The target is the Arm DNA-binding domain-containing protein from Pedobacter.

Target sequence, possibly a single domain: MKKHCKLSILFWLWKAKAAKDGKAPIYARLTIDNENVEMSTGRKVLPEFWDNNSKTVKEKGVEGKKTNSHLRDMTVDSERLYTVLQSRYDQIDPGLLKMLYKNPFDQKLKLQWKKKFYPR

Starting nanobody, numbered sequentially like the target: QVQLQESGGGLVQAGGSLRLSCAASGTTLSDNFNGWYRQAPGKERELVASIFGTGNTNYADSVKGRFTISRDNAKNTVYLQMNSLKPEDTAVYYCAVLVLGAAGWPDSEIYWGQGTQVTVSS

Predicted structure:
Amino acid sequence: MKKHCKLSILFWLWKAKAAKDGKAPIYARLTIDNENVEMSTGRKVLPEFWDNNSKTVKEKGVEGKKTNSHLRDMTVDSERLYTVLQSRYDQIDPGLLKMLYKNPFDQKLKLQWKKKFYPR
Amino acid sequence: QVQLQESGGGLVQAGGSLRLSCAASGTTLSDNFNGWYRQAPGKERELVASIFGTGNTNYADSVKGRFTISRDNAKNTVYLQMNSLKPEDTAVYYCAVLVLGAAGWPDSEIYWGQGTQVTVSS
Repeated sequence: MKKHCKLSILFWLWKAKAAKDGKAPIYARLTIDNENVEMSTGRKVLPEFWDNNSKTVKEKGVEGKKTNSHLRDMTVDSERLYTVLQSRYDQIDPGLLKMLYKNPFDQKLKLQWKKKFYPR
Repeated sequence: QVQLQESGGGLVQAGGSLRLSCAASGTTLSDNFNGWYRQAPGKERELVASIFGTGNTNYADSVKGRFTISRDNAKNTVYLQMNSLKPEDTAVYYCAVLVLGAAGWPDSEIYWGQGTQVTVSS
């Protein structure tokens, strides 16, 4: 039976990209083995509301709850997708995971990844 | 075995709204990638919106803020809520499902519905 590295997902606040309203975007770092990629979560938060220990938004209202729910959904969906890929491949590039998460219907990308995994 | 049935199309005035539905059988929508495509006369079919898993969504730039994709897992149905419709949105809208096979995305297949006409008059 094949063993696969665990998918690690880390959320982080990109303070340097804060907008004029002070909100900074939250990014997700996906790591498999020693490879990683980053993707936008599409959510922003004021830095004072970011809990860097728990990697969540401090719960203050509807928007904070929506953001935390979104981050949890991204984790669940990424782990589910990773489980599907593990059934087929010995090693999984986190770039493939990000690409499927962001562009699942892109036929050109599908062909490029098929050639990479099935060169003949 | 996978069957997709669209409904909810029709004629609507600019600025109006429509809600498209796509009922699926032979596959569980929440296990797969779901999408809406459209094809205007003389143009190629284009992706409008997609949804995966717990509700992660993506939209074409031309419809962002106006269209919303959603899914009712109990009814195994995916929806496209179309607001602030423009004549440029006139097209046949197709429901699509990308079914992940045992091999994952590279070996997946896209299944299409028959399409539903949306006509937006000025």

All structures and binding outcomes here are computed predictions, not measurements.

Trial 1 makes N56K in CDR2 and scores far below the starting design. The binder's Asn56 hydrogen-bonds to the target's Asp77 and Tyr101 and rests against that tyrosine. Lysine could pair with an aspartate, but may be too long to replace these close contacts. The variant has no reliable pose to test that idea.

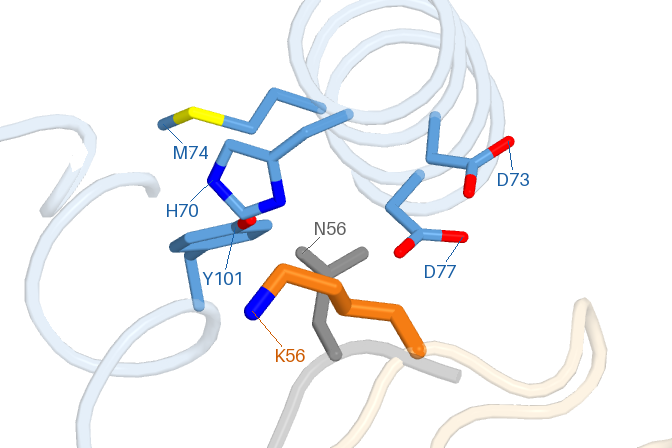
N56K beside target His70, Asp73, Met74, Asp77 and Tyr101, with the old side chain gray, the new one orange and the target blue. In every panel, a dashed line is a polar contact in that particular model; only those that persist from model to model count as bonds in the text.

Trial 2, N56S, ranks worse than the start. Serine is still polar but shorter than asparagine, so in this setting it may not reach both target Asp77 and Tyr101. Its placement is uncertain.

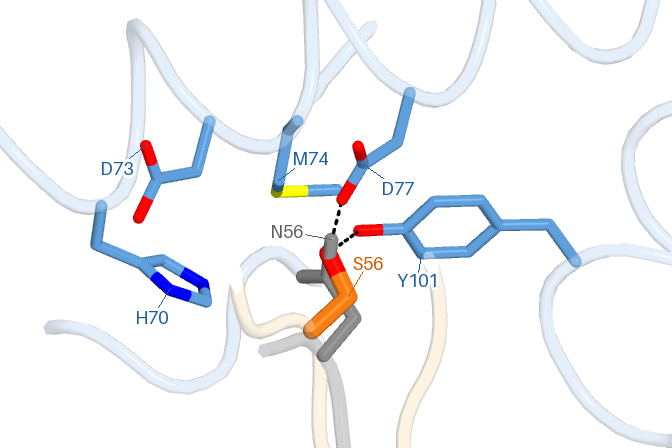
N56S with target His70, Asp73, Met74, Asp77 and Tyr101.

Trial 3 combines F33W, S50G and L100A, and ranks far worse. In CDR1, Phe33 sits against a hydrophobic patch formed by target Leu81, Leu100, Pro104 and Phe105. Ser50 in CDR2 also meets target Phe105, while the binder's own Leu100, in CDR3, grazes target Leu81 and Val84. Tryptophan may crowd the patch as the other mutations remove packing, but no dependable pose emerges and the effects cannot be separated.

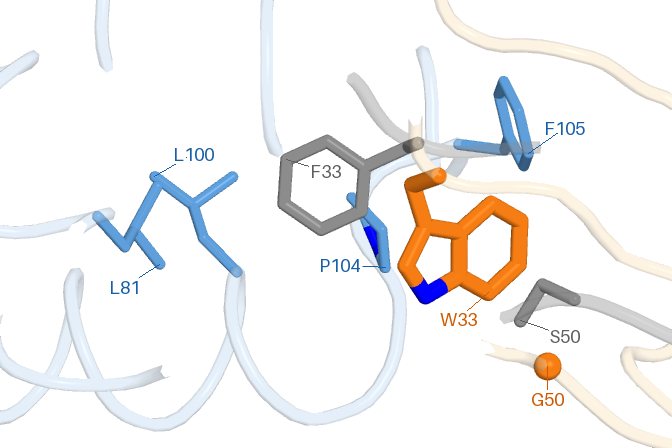
F33W and S50G with target Leu81, Leu100, Pro104 and Phe105.

Trial 4 pairs F33M with P106V and also scores far below the start. Methionine replaces the flat ring on the hydrophobic patch with a flexible chain. Valine removes a proline that lies against target Lys114 and may stiffen CDR3. Either could matter, and the modelled complex is too uncertain to say.

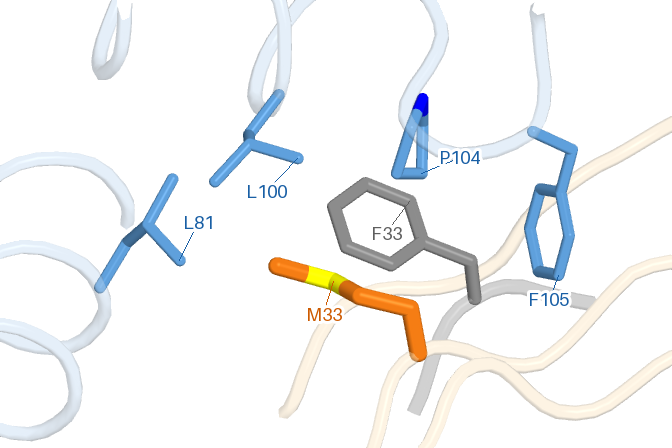
F33M with target Leu81, Leu100, Pro104 and Phe105.

In trial 5, F33L, N34I and D107F together rank worse. The binder's Asn34 only brushes target Phe105, and its Asp107 has no consistent partner. That makes Phe33 the only substantial contact altered, though without a trustworthy pose the other mutations cannot be cleared.

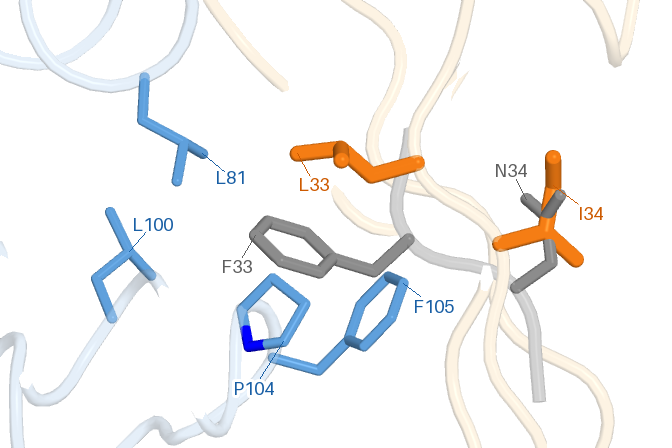
F33L and N34I with target Leu81, Leu100, Pro104 and Phe105.

Trial 6 makes T54S in CDR2, which scores far below the start. Thr54 lies against target Asp73 and Asp77, hydrogen-bonding to the latter through both backbone and side chain. Serine keeps the hydroxyl but lacks the methyl, which may supply packing or steady the loop. The variant cannot be placed with confidence, and the contacts do not explain so large a drop.

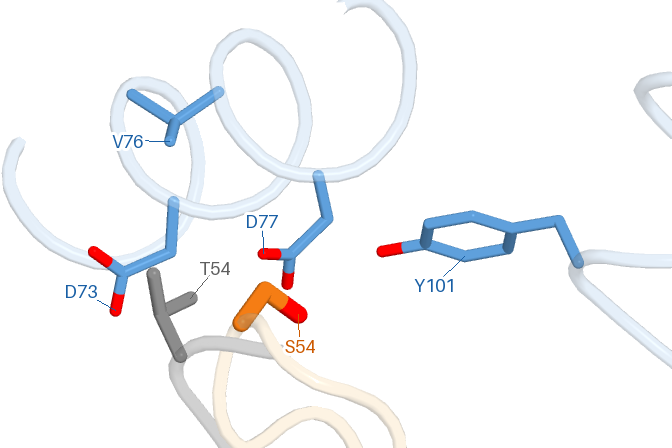
T54S laid onto the earlier design's pose, with target Asp73, Val76, Asp77 and Tyr101.

Trial 7 tests F33L alone, and it ranks worse, again with no settled pose. Leucine is hydrophobic too, so the target's patch around Leu81 and Phe105 seems to need more than that, perhaps the size and flat shape of phenylalanine.

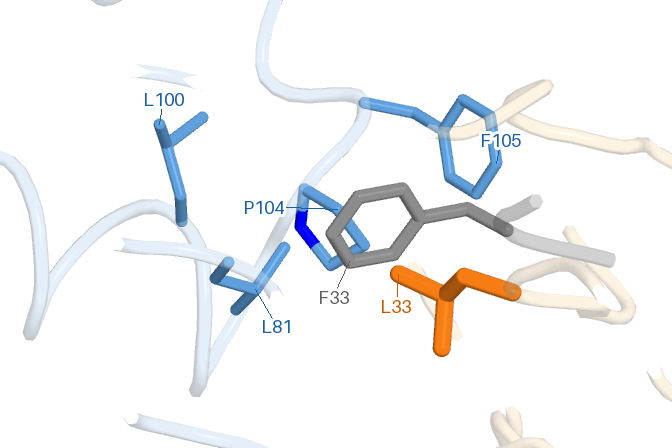
F33L with target Leu81, Leu100, Pro104 and Phe105.

Trial 8 introduces F52N, A103W and W105L, and ranks far worse. Binder Phe52 covers target Asp77 and Leu81, and binder Trp105 leans on target Leu100. Both rings are removed, while a bulky one replaces Ala103, which only skims target Arg88 and Tyr118. Lost packing and crowding are both plausible, but no reliable pose distinguishes them.

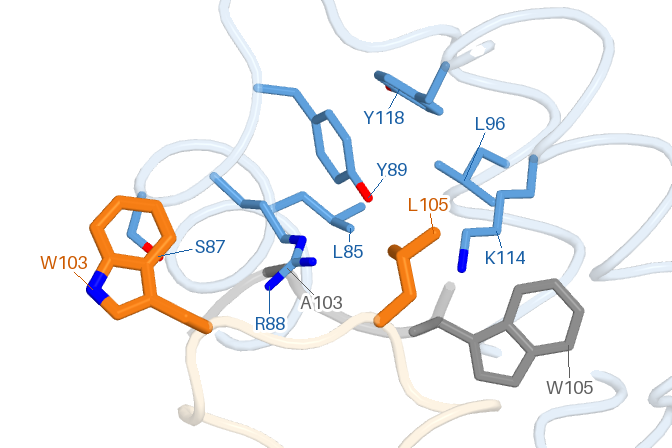
W105L and A103W with target Leu85, Ser87, Arg88, Tyr89, Leu96, Lys114 and Tyr118.

Trial 9, with T54R, G55S and W105F, scores above the start. Arg54 gives up threonine's side-chain hydrogen bond to target Asp77 but keeps the backbone one, forms a salt bridge with Asp73 and touches Val76. Where Gly55 hardly met the target, Ser55 rests on Asp73 and bonds to Asp77 through its backbone. In CDR3, the binder's new Phe105 keeps target Leu100, reaches Leu85 and Tyr89, and makes a backbone hydrogen bond to that tyrosine. Binder Asn56 also shifts its bond from the side chain of target Tyr101 to the backbone. Complementary charge and a better-fitting ring may both help. All three mutations carry forward as the current lead.

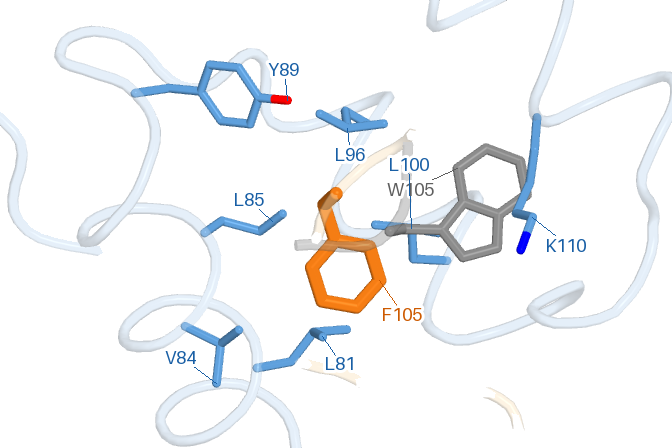
W105F with target Leu81, Val84, Leu85, Tyr89, Leu96, Leu100 and Lys110.

Trial 10 adds F33K, G53H and L100P, and scores far below the current lead. Lysine puts a charge where Phe33 meets target Leu81, Pro104 and Phe105. Histidine adds bulk at Gly53, close to target Asp77, and proline replaces the binder leucine touching target Val84. Each could be disruptive, and the pose is unresolved.

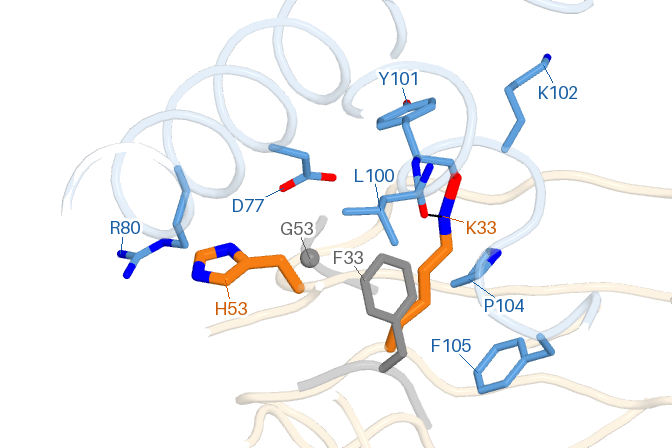
F33K and G53H with target Asp77, Arg80, Leu100, Tyr101, Lys102, Pro104 and Phe105.

Trial 11 makes L98I and D107M in CDR3 and ranks far better than the current lead. Leu98 touches target Pro104 and Phe105, whereas Ile98 keeps only the phenylalanine. Asp107, which in the lead forms a salt bridge with target Lys114, gives way to a methionine lying against Lys110 and Leu111. Binder Pro106 gains packing on target Leu100 and a backbone hydrogen bond to Lys110. Binder Ser55 trades its bond to target Asp77 for one to Asp73, and binder Phe105 loses its bond to target Tyr89. Nonpolar packing may be worth more here than an exposed salt bridge, although neither mutation is tested alone. Both join the lead.

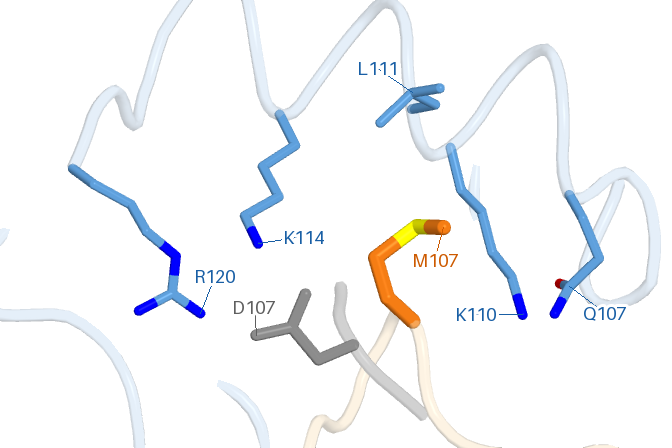
D107M with target Gln107, Lys110, Leu111, Lys114 and Arg120.

In trial 12, N34T with N56I ranks far worse than the current lead. Thr34, like the asparagine before it, scarcely reaches target Phe105. Ile56 fits against target Asp77 and Tyr101, but its side chain cannot hydrogen-bond, and the link to the Tyr101 backbone disappears. Binder Phe33 and Ser55 pick up contacts, but Ser55 loses its bond to target Asp73, binder Phe105 leaves target Val84, and Pro106 leaves target Leu100. A nonpolar group beside an aspartate is a plausible cost, though N34T may contribute.

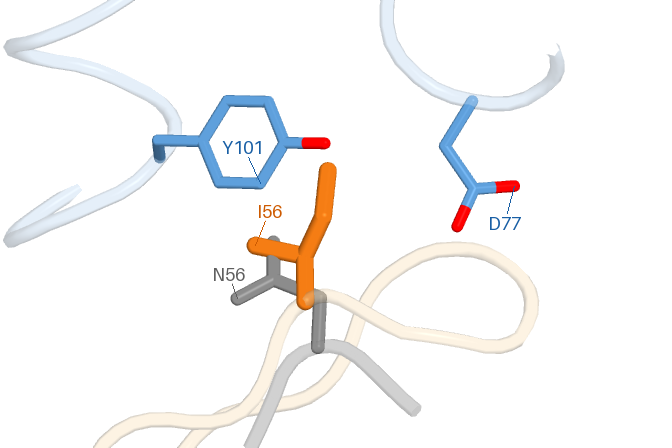
N56I with target Asp77 and Tyr101.

Trial 13, N56V plus L100E, scores far below the current lead and yields no credible pose. Valine again removes the polar side chain facing the backbone of target Tyr101. Glutamate brings a charge to where binder Leu100 lies on target Leu81 and Val84. Either mismatch could be responsible.

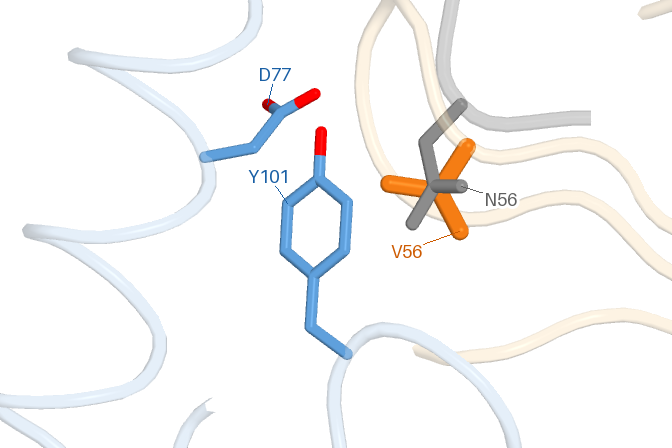
N56V with target Asp77 and Tyr101.

Trial 14 applies N56S to the current lead and ranks better. Ser56 preserves asparagine's packing on target Tyr101 and the hydrogen bond to its backbone. Next door, Ser55 releases its bond to target Asp73, touches Met74 and bonds to Asp77 through both backbone and side chain. The same mutation ranked worse in trial 2, when position 55 was glycine. Possibly the smaller residue now lets Ser55 settle onto Asp77, a role glycine could not fill. The mutation is kept.

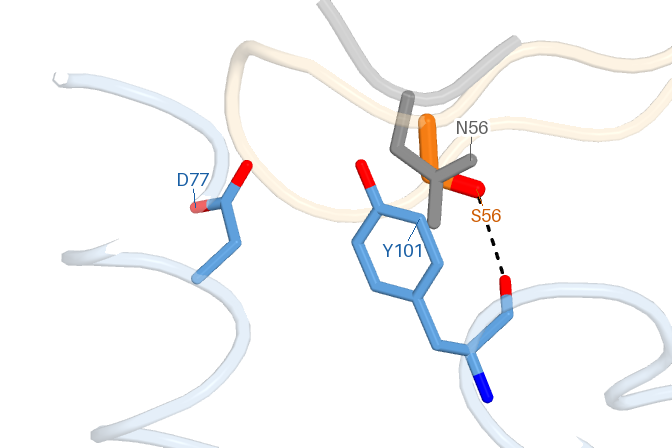
N56S with target Asp77 and Tyr101.

Trial 15, G53L in CDR2, scores far below the current lead. Glycine makes little contact with target Asp77, while leucine presses against Asp77 and Arg80. Binder Tyr37 gains a hydrogen bond to the backbone of target Phe105, and binder Phe105 reaches target Leu81. However, binder Phe33 loses target Leu81, and Phe52 loses both Leu81 and Asp77. The added bulk appears to wedge these rings off the helix.

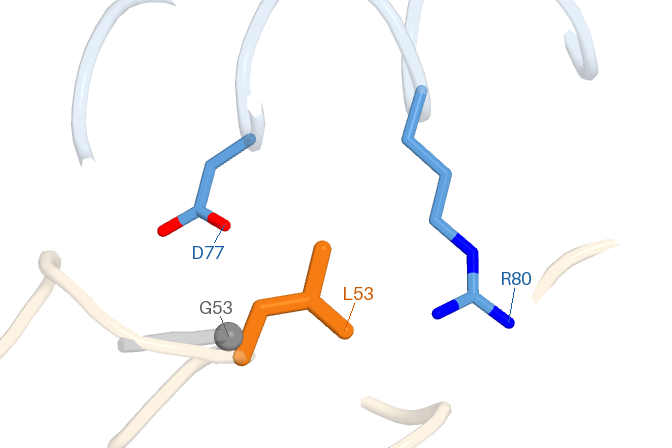
G53L with target Asp77 and Arg80.

The best design is the lead from trial 14, carrying T54R, G55S, N56S, L98I, W105F and D107M. It ranks far better than the start and has a confidently predicted interface.

Final sequence: QVQLQESGGGLVQAGGSLRLSCAASGTTLSDNFNGWYRQAPGKERELVASIFGRSSTNYADSVKGRFTISRDNAKNTVYLQMNSLKPEDTAVYYCAVIVLGAAGFPMSEIYWGQGTQVTVSS

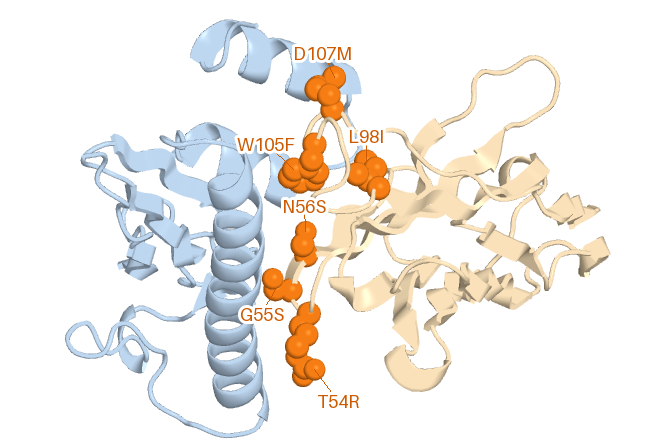
The final complex, with the target pale blue, the binder pale orange and side chains that differ from the start as orange spheres.

Against this target, the predictions favor a hydrophobic center with polar contacts alongside. Binder Phe33 and Phe52 cover target Leu81, while Phe33, Tyr37, Leu47, Ser50, Ile98 and Ile110 surround target Phe105. CDR3 does best with nonpolar side chains: Leu100 on target Val84, Phe105 on target Val84, Leu85 and Leu100, Pro106 on target Tyr89 and Leu100, and Met107 on target Lys110 and Leu111. On the polar side, the favored arrangement pairs binder Asp31 with target Arg80 and binder Arg54 with target Asp73, with small hydrogen-bonding serines at 55 and 56 facing target Asp77 and Tyr101.

The predictions argue against replacing Phe33, adding bulk at Gly53, shrinking Thr54 to serine or putting lysine at 56. Branched nonpolar residues at 56 and a charge at binder position 100 also look unfavorable, though they appear only in combinations. Serine at 56 is favored only in the later design, so it should be judged together with its neighbors.